User: The target is a GAF domain-containing protein from Pirellulaceae, possibly just one domain of it.

Target sequence: MTPKETSTKTAIRSFVRELQALVSADDSTTYTSGFLVAGLRRCLAAHGASLWIATKQGFLRRQQPRLVRNDGHPASYGFARDVIAASESIVRREFSDNDAYLHLGVPISRKTDILGVIEIAQRDVRDEHIQCGYLRFVTQMAEVAIPLAAKLRNG

Starting minibinder: MSRRELAFLFFQAFLESSVSDEDEAGPDAEISDENRIAFASDFSSAQKAFEASGITTLEELEAFLKRRFGV

Structure prediction before any mutation:
Amino acid sequence: MTPKETSTKTAIRSFVRELQALVSADDSTTYTSGFLVAGLRRCLAAHGASLWIATKQGFLRRQQPRLVRNDGHPASYGFARDVIAASESIVRREFSDNDAYLHLGVPISRKTDILGVIEIAQRDVRDEHIQCGYLRFVTQMAEVAIPLAAKLRNG
Amino acid sequence: MSRRELAFLFFQAFLESSVSDEDEAGPDAEISDENRIAFASDFSSAQKAFEASGITTLEELEAFLKRRFGV
């Protein structure tokens, strides 16, 4: 371990502060969505990050995910749909081309109202303590994203 | 104040708690997988301590933050 652990906290703190400022400024949702997704991927060293909005579409009675932004590893419609249907976070170990990764999905919610989903394709790790840390971090990022998701759903 | 709101305030305090470490690391944002794993482990431990604390008010949270982070 090196002093770079301190740099990690600094980078994450800077990201969260700037994201909060962008969300509060009520600026471009396109820019803010990109900043969120790229920053999550960078701060987590993830294979990919995606932002989804939960919307009702036409004749469908249940909310469906609509992809807003993806960075890196391809977004998964089915996984985002599963998160919306469960109305809770999902942590799932996935296999692709004989490689494993950790799939995290966290609802962006306001009480019982599901606004969207943050999806992370994270590097594999078997330690549940570490998985919990990732999940709790993304859960707090979903809290920051509530106003952004609300605007995106209504726009 | 809801538990979610208190947890978010705790999260922000956790991120601020590294001022002395920040000064030594400098501004370099290059982060290894090992450093990100260490961050996740540290946050997992801190969040579990917060969850176990039984805090339900802002005043209790402020006292907890003073004890844990010296703020």
């Amino acid at each position: 371990m090196t002093p770079k652990e301190t740099s990690t906290k600094t980078a994450i703190r800077s990201f969260v502060r700037e994201l909060q400022a962008l969300v509060s400024a009520d600026d471009s949702t396109t820019y803010t969505s990109g900043f969120l997704v790229a920053g999550l991927r960078r701060c987590l060293a993830a294979h990919g990050a995606s932002l989804w909005i939960a919307t009702k579409q036409g004749f469908l009675r249940r909310q469906q995910p609509r992809l807003v932004r993806n960075d890196g590893h391809p977004a998964s419609y089915g996984f985002a749909r599963d998160v919306i249907a469960a109305s809770e976070s999902i942590v799932r170990r996935e296999f692709s081309d004989n490689d494993a990764y950790l799939h995290l999905g966290v609802p962006i919610s306001r009480k019982t109202d599901i606004l969207g989903v943050i999806e992370i394709a994270q590097r594999d790790v078997r330690d549940e303590h570490i998985q919990c840390g990732y999940l709790r971090f993304v859960t707090q990022m979903a809290e920051v994203a509530i106003p952004l998701a609300a605007k995106l759903r209504n726009g | 104040m809801s538990r979610r709101e208190l947890a978010f305030l705790f999260f922000q305090a956790f991120l601020e708690s590294s001022v002395s470490d920040e000064d030594e690391a400098g501004p370099d944002a290059e982060i290894s997988d090992e450093n990100r794993i260490a961050f996740a482990s540290d946050f997992s431990s801190a969040q579990k301590a917060f969850e176990a604390s039984g805090i339900t008010t802002l005043e209790e949270l402020e006292a907890f933050l003073k004890r844990r982070f010296g703020v």

How does this design sit?

Reply: Two binder helices lie against a mostly helical surface. In the first, F11 packs against target V16, F137, Q140 and M141. In the second, F39, A40 and F43 cover the region around target G133 to F137, while polar side chains meet target H129 and R136. All structures and binding effects described here are computed predictions, not measurements.

User: What happens with binder mutations F to W at position 14, E to N at 34 and K to M at 48?

Reply: They are predicted to be tolerated, with no clear gain, so the starting design stays. W14 still packs on target K9 and adds a backbone hydrogen bond, while M48 gives up the lysine's hydrogen bond to target H129. Position 34 stays clear of the target.

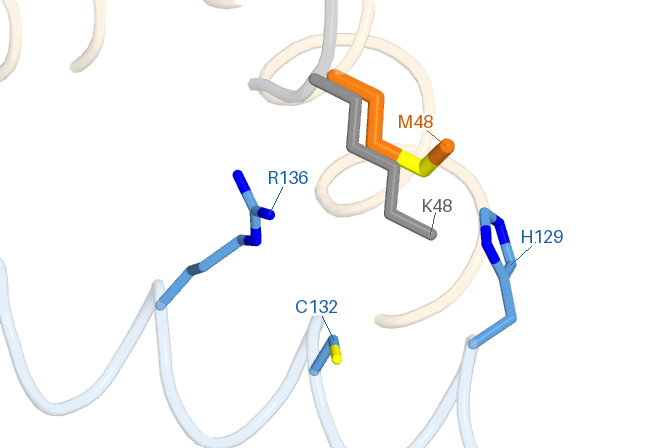
K to M at position 48 near target H129 and R136, with the old side chain gray, the new one orange and target residues blue. In every panel, a dashed line is a polar contact in that particular model; the description keeps to bonds found in a majority of the models.

User: And N to D at position 35 with S to N at 44?

Reply: The modelled interaction gets stronger, making this the best design so far. N44 keeps serine's hydrogen bonds to target H129, adds one to R136 and packs on C132 and G133, plausibly because its amide reaches farther. D35 settles against target K4 and T8, while binder K48 leaves H129. Either mutation could be responsible.

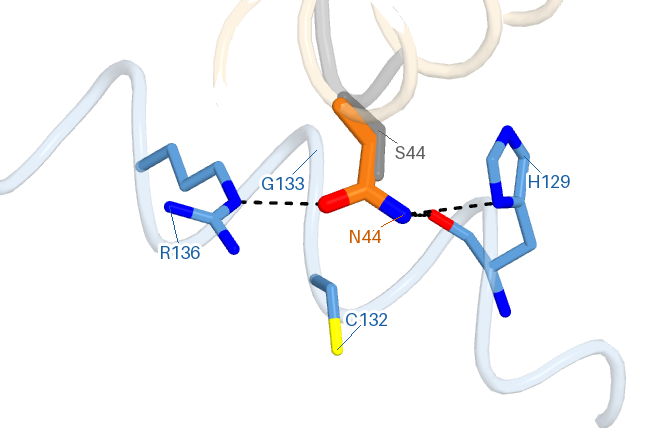
S to N at position 44, with target H129, C132, G133 and R136.

User: What about D to Y at position 21, I to V at 31 and D to R at 42?

Reply: This step is expected to hurt and is dropped. Y21 loses the loop's salt bridge to target R13, a possible cause. V31 retains packing on target T8 and C43, and binder R42 newly meets target E5.

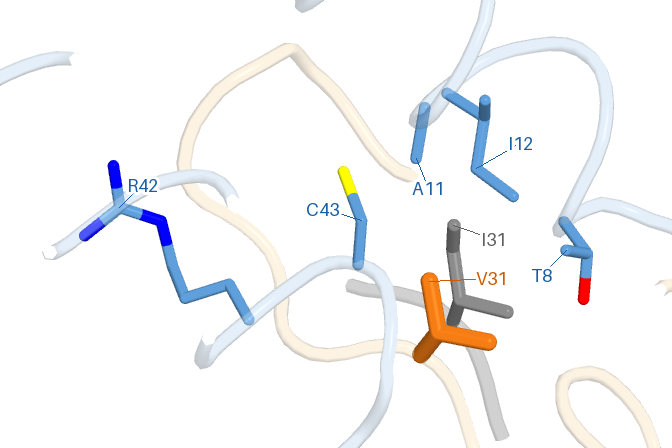
I to V at position 31, with target T8, A11 and C43.

User: Next, E to Q at position 16 and A to N at 40?

Reply: The calculation disfavors the pair, so neither is kept. Neutral Q16 loses the salt bridges to target R13 and R17. N40 gains a hydrogen bond to the target Y134 backbone, but binder R36 loses its hold on target L44 and Y134, which may reflect crowding.

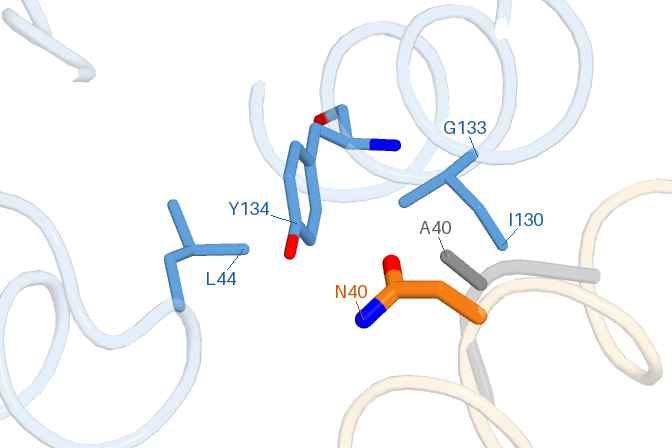
A to N at position 40, with target G133 and Y134.

User: How do I to T at position 37, F to H at 43 and Q to I at 47 fare?

Reply: They are predicted to be severely damaging and are discarded. The partners are unchanged: target I130 for position 37, R136 and F137 for 43, and R136 for 47. Contacts alone do not explain the drop, though threonine and histidine offer less nonpolar surface.

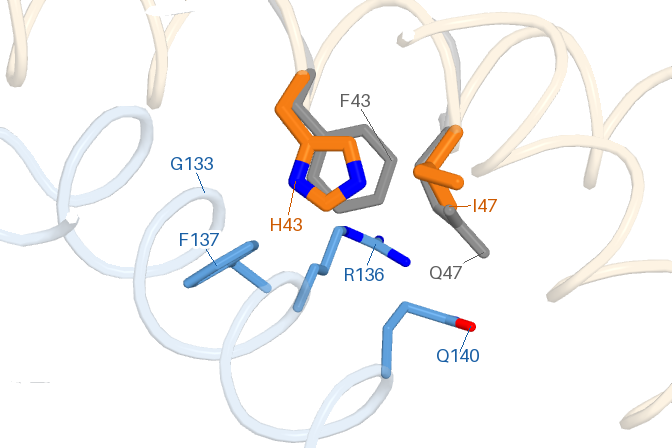
F to H at position 43 and Q to I at 47, with target R136 and F137.

User: And G to S at position 26, P to F at 27 and E to K at 51?

Reply: This step is strongly disfavored by the calculation and set aside, as no reliable bound arrangement emerges. Loop residues G26 and P27 had no steady target partners, but E51 formed a salt bridge with target R136. Lysine there might be repelled, or the loop might change shape.

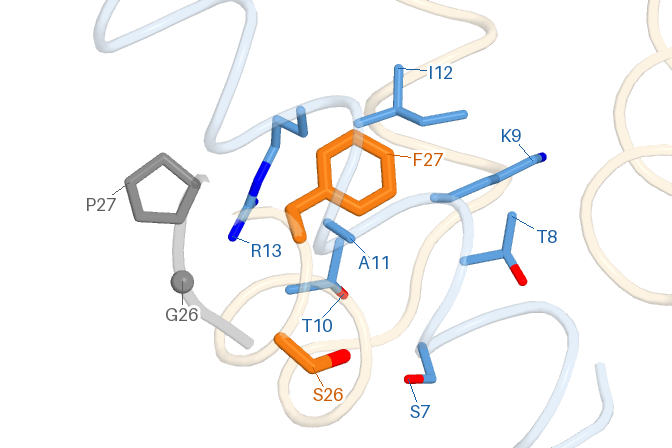
G to S at position 26 and P to F at 27, overlaid on the earlier design's pose near target S7 to R13.

User: What of F to K at position 11 with A to Y at 25?

Reply: Predicted binding diminishes sharply, leaving the binder's placement uncertain, and both are dropped. A25 only grazed target T10, whereas F11 covered V16, F137, Q140 and M141. A charge in that largely nonpolar patch is the likelier problem.

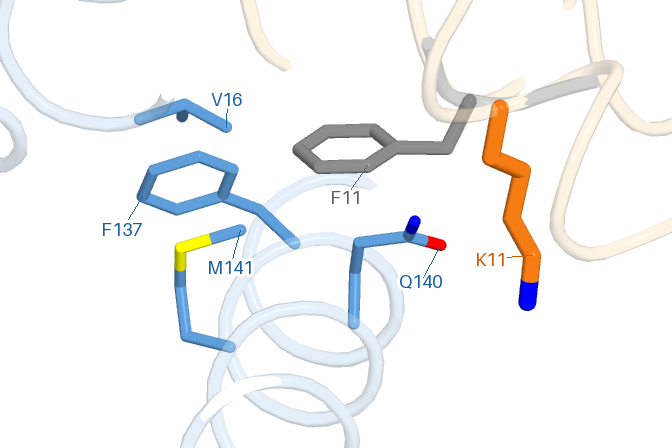
F to K at position 11, with target V16, F137, Q140 and M141.

User: Then L to S at position 15, V to L at 19 and D to Y at 28?

Reply: The modelled interaction gets much weaker, so these go too. Little S15 loses leucine's packing on target I12, R13 and V16, and neighboring binder residues lose polar links to R13 and K9. L19 keeps valine's partners and Y28 reaches target R42, which suggests position 15 as the weak point.

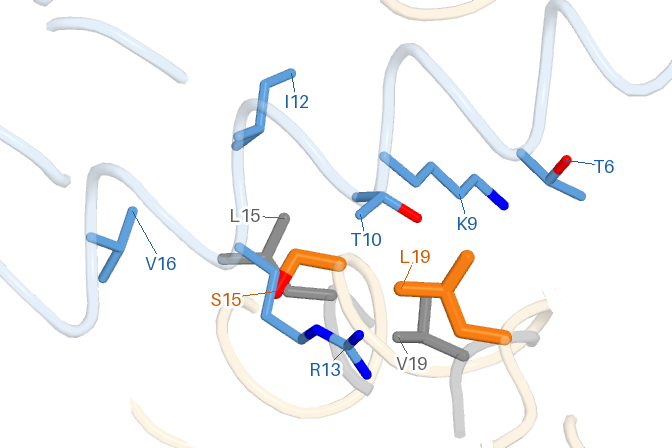
L to S at position 15 and V to L at 19, with target K9, I12, R13 and V16.

User: How about F to T at position 11, A to S at 29 and A to R at 40?

Reply: These are expected to hurt badly and are not kept; the binder has no dependable placement. Threonine removes the ring at 11, and arginine probably cannot fit where alanine lay against target G133 and Y134. A29 had no steady partner.

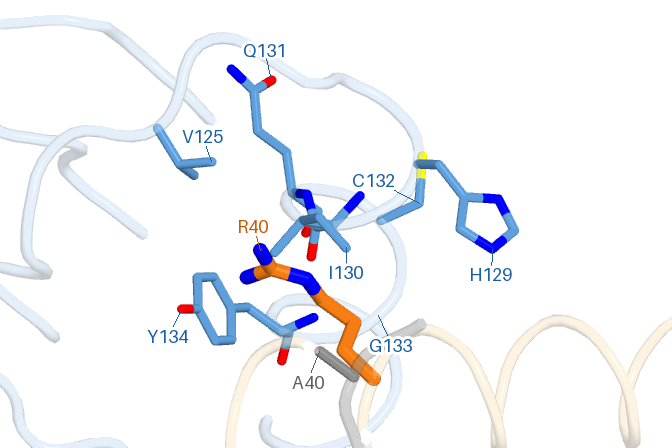
A to R at position 40, overlaid on the earlier design's pose beside target G133 and Y134.

User: And F to E at position 8, L to E at 15 and F to L at 43?

Reply: The calculation heavily disfavors this step, which is abandoned. E8 trades packing on target Q140, E143 and V144 for a likely repulsion from E143. E15 holds target R13 but loses I12 and V16. L43 keeps its partners, target R136 and F137.

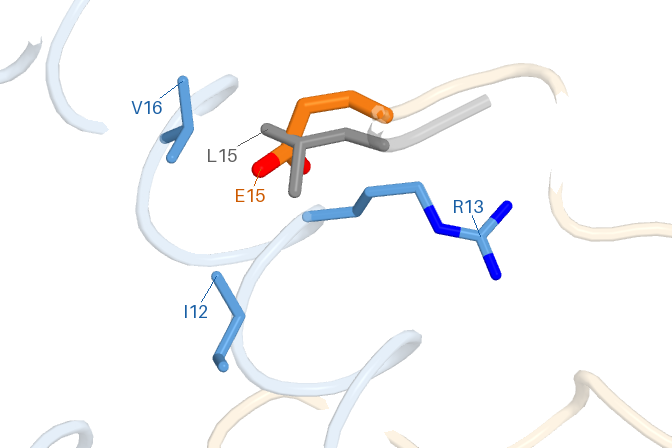
L to E at position 15, with target I12, R13 and V16.

User: What about S to A at position 20, P to W at 27 and Q to F at 47?

Reply: They are predicted to boost binding and become the best design so far. Where proline had no steady contact, W27 packs on target S14, F15, E18, F35 and R42, with a backbone hydrogen bond to R42. Its broad ring probably supplies much of the gain, though it is not tested alone. F47 packs on target R136 as glutamine did, and A20 only brushes the surface.

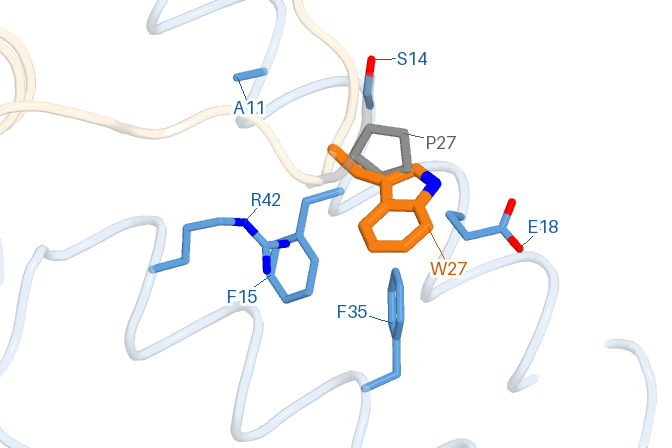
P to W at position 27, with target S14, F15, E18, F35 and R42.

User: Next, F to K at position 8, S to Q at 18 and K to E at 48?

Reply: The modelled interaction barely changes, so the best design so far stands. K8 keeps only target E143, whose opposite charge may offset the lost ring. Q18 loses the hydrogen bond to target T10, and position 48 remains marginal.

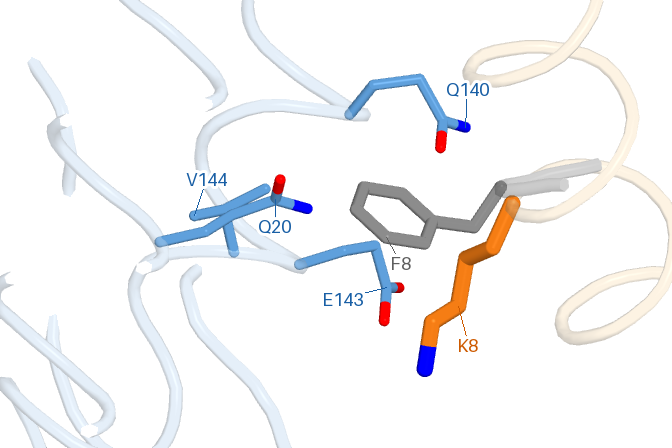
F to K at position 8, with target Q140, E143 and V144.

User: And F to L at position 14, E to Y at 16 and A to K at 40?

Reply: The set is predicted to be very damaging and is dropped, with no trustworthy complex to inspect. It may disturb F14's packing on target K9, removes E16's salt bridge to target R17, and again puts a long side chain facing target G133.

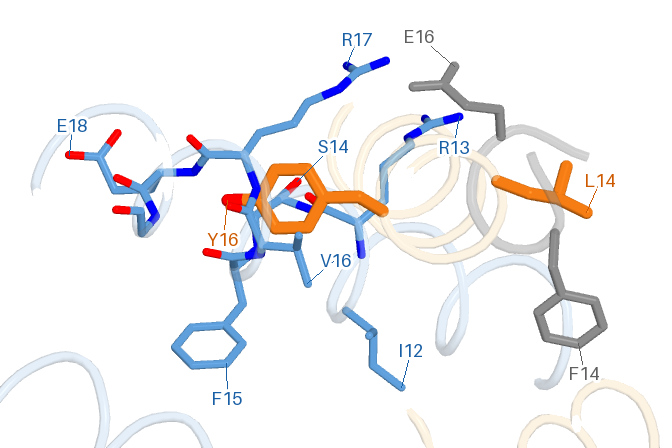
F to L at position 14 and E to Y at 16, overlaid on the earlier design's pose near target R13 and R17.

User: What does L to F at position 15 do with E to D at 51?

Reply: The modelled interaction weakens, and neither carries forward. D51 preserves the salt bridge to target R136. F15 on the binder swaps target V16 for I12 and F137, while binder F8 and W27 lose some contacts, so the bulkier ring may shift the fit.

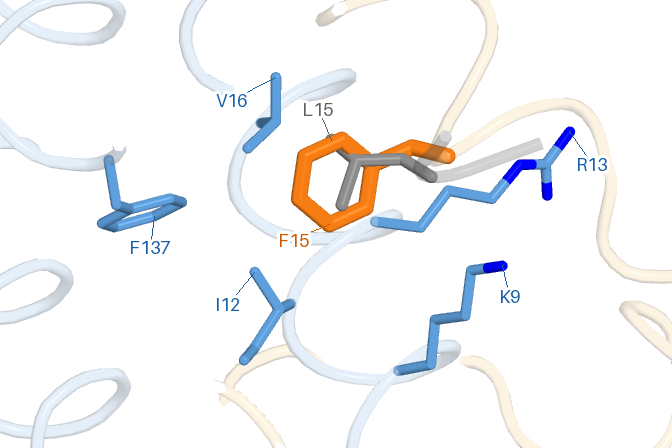
L to F at position 15, with target I12, R13, V16 and F137.

User: How about V to T at position 19 and A to Q at 40?

Reply: Expected binding falls steeply, so both are discarded. Position 19 touches only lightly either way. Q40 keeps target Y134 but loses G133, and binder W27 slips from target S14 and E18. A larger residue at 40 may be propping the surfaces apart.

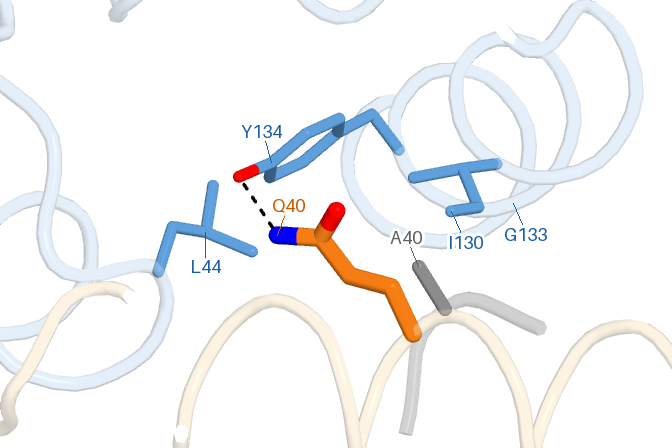
A to Q at position 40, with target G133 and Y134.

User: Then A to M at position 7, F to I at 11 and I to V at 37?

Reply: These are strongly disfavored by the calculation and left behind. I11 retains only target Q140, losing V16, F137 and M141, while M7 and V37 keep their predecessors' contacts. Being nonpolar seems insufficient at 11 without the ring's reach.

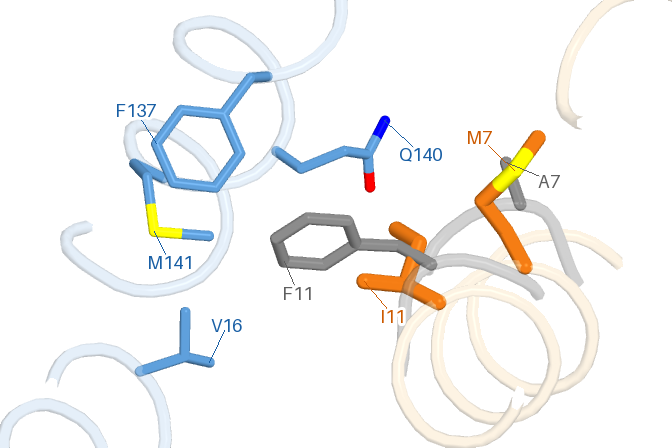
F to I at position 11 and A to M at 7, with target V16, F137, Q140 and M141.

User: And A to K at position 40, S to F at 41 and F to Q at 43?

Reply: A large loss of binding is predicted, with no convincing bound arrangement, so none is kept. Each could contribute: lysine may crowd target G133, phenylalanine lacks serine's hydroxyl for target H129, and glutamine removes the ring from target R136 and F137.

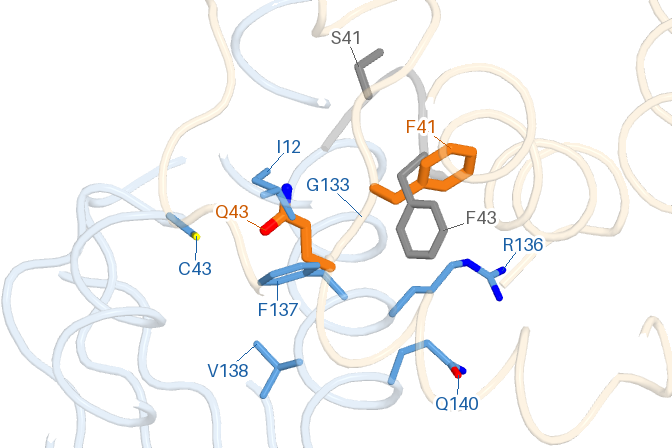
S to F at position 41 and F to Q at 43, overlaid on the earlier design's pose near target G133, R136 and F137.

User: What about A to D at position 7 and S to D at 45?

Reply: Both together are predicted to be tolerated, without displacing the best design so far. D7 skims target Q140 as alanine did, and D45 preserves the hydrogen bond to target H129.

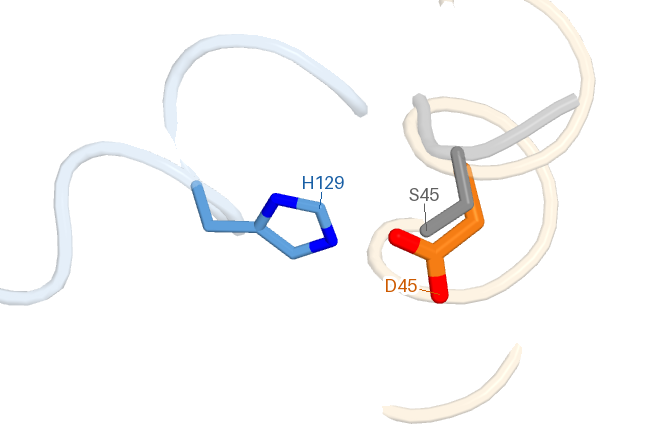
S to D at position 45, with target H129.

User: And Q to Y at position 12, W to Y at 27 and R to K at 36?

Reply: The calculation is about neutral, so they are not adopted. Y27 preserves most of tryptophan's contacts, and Y12 gains packing on target V16 and a hydrogen bond to Q20. K36 shifts from target L44 and Y134 toward R42 and C43, and binder D33 loses its salt bridge to target R123. Gains and losses may cancel.

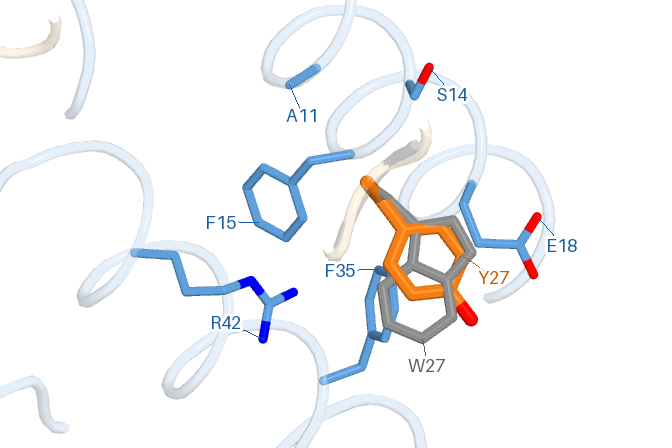
W to Y at position 27, with target S14, F15, E18 and F35.

User: Which design comes out best overall?

Reply: The one carrying S to A at position 20, P to W at 27, N to D at 35, S to N at 44 and Q to F at 47. It is predicted to bind better than the start, with a confidently modelled interface.

Final sequence: MSRRELAFLFFQAFLESSVADEDEAGWDAEISDEDRIAFASDFNSAFKAFEASGITTLEELEAFLKRRFGV

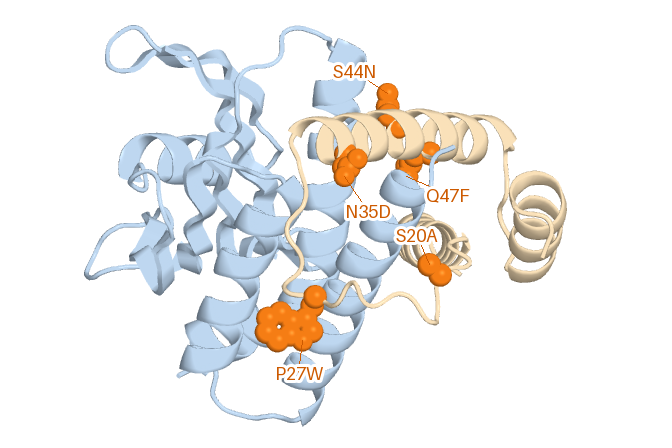
The final complex, with the target pale blue, the binder pale orange and side chains that differ from the start as orange spheres.

User: So what does this target want from a binder?

Reply: The predictions favor a nonpolar core: binder F11 over target V16, F137 and M141, leucine at 15, F39 and F43 against target F137, and a small alanine at 40 facing target G133. They also favor tryptophan or tyrosine at loop position 27, reaching target F15 and F35. Around that core, the favored design has hydrogen-bonding side chains at 41, 44 and 45 for target H129, and acids at 16 and 51 for target R17 and R136.

The calculations argue against enlarging position 40, removing the ring at 11 or 43, making 15 polar or bulkier, and placing like charges opposite target E143 or R136. Every step combines mutations, so these preferences are inferences, best supported where they recur, as at positions 11, 15, 40 and 43.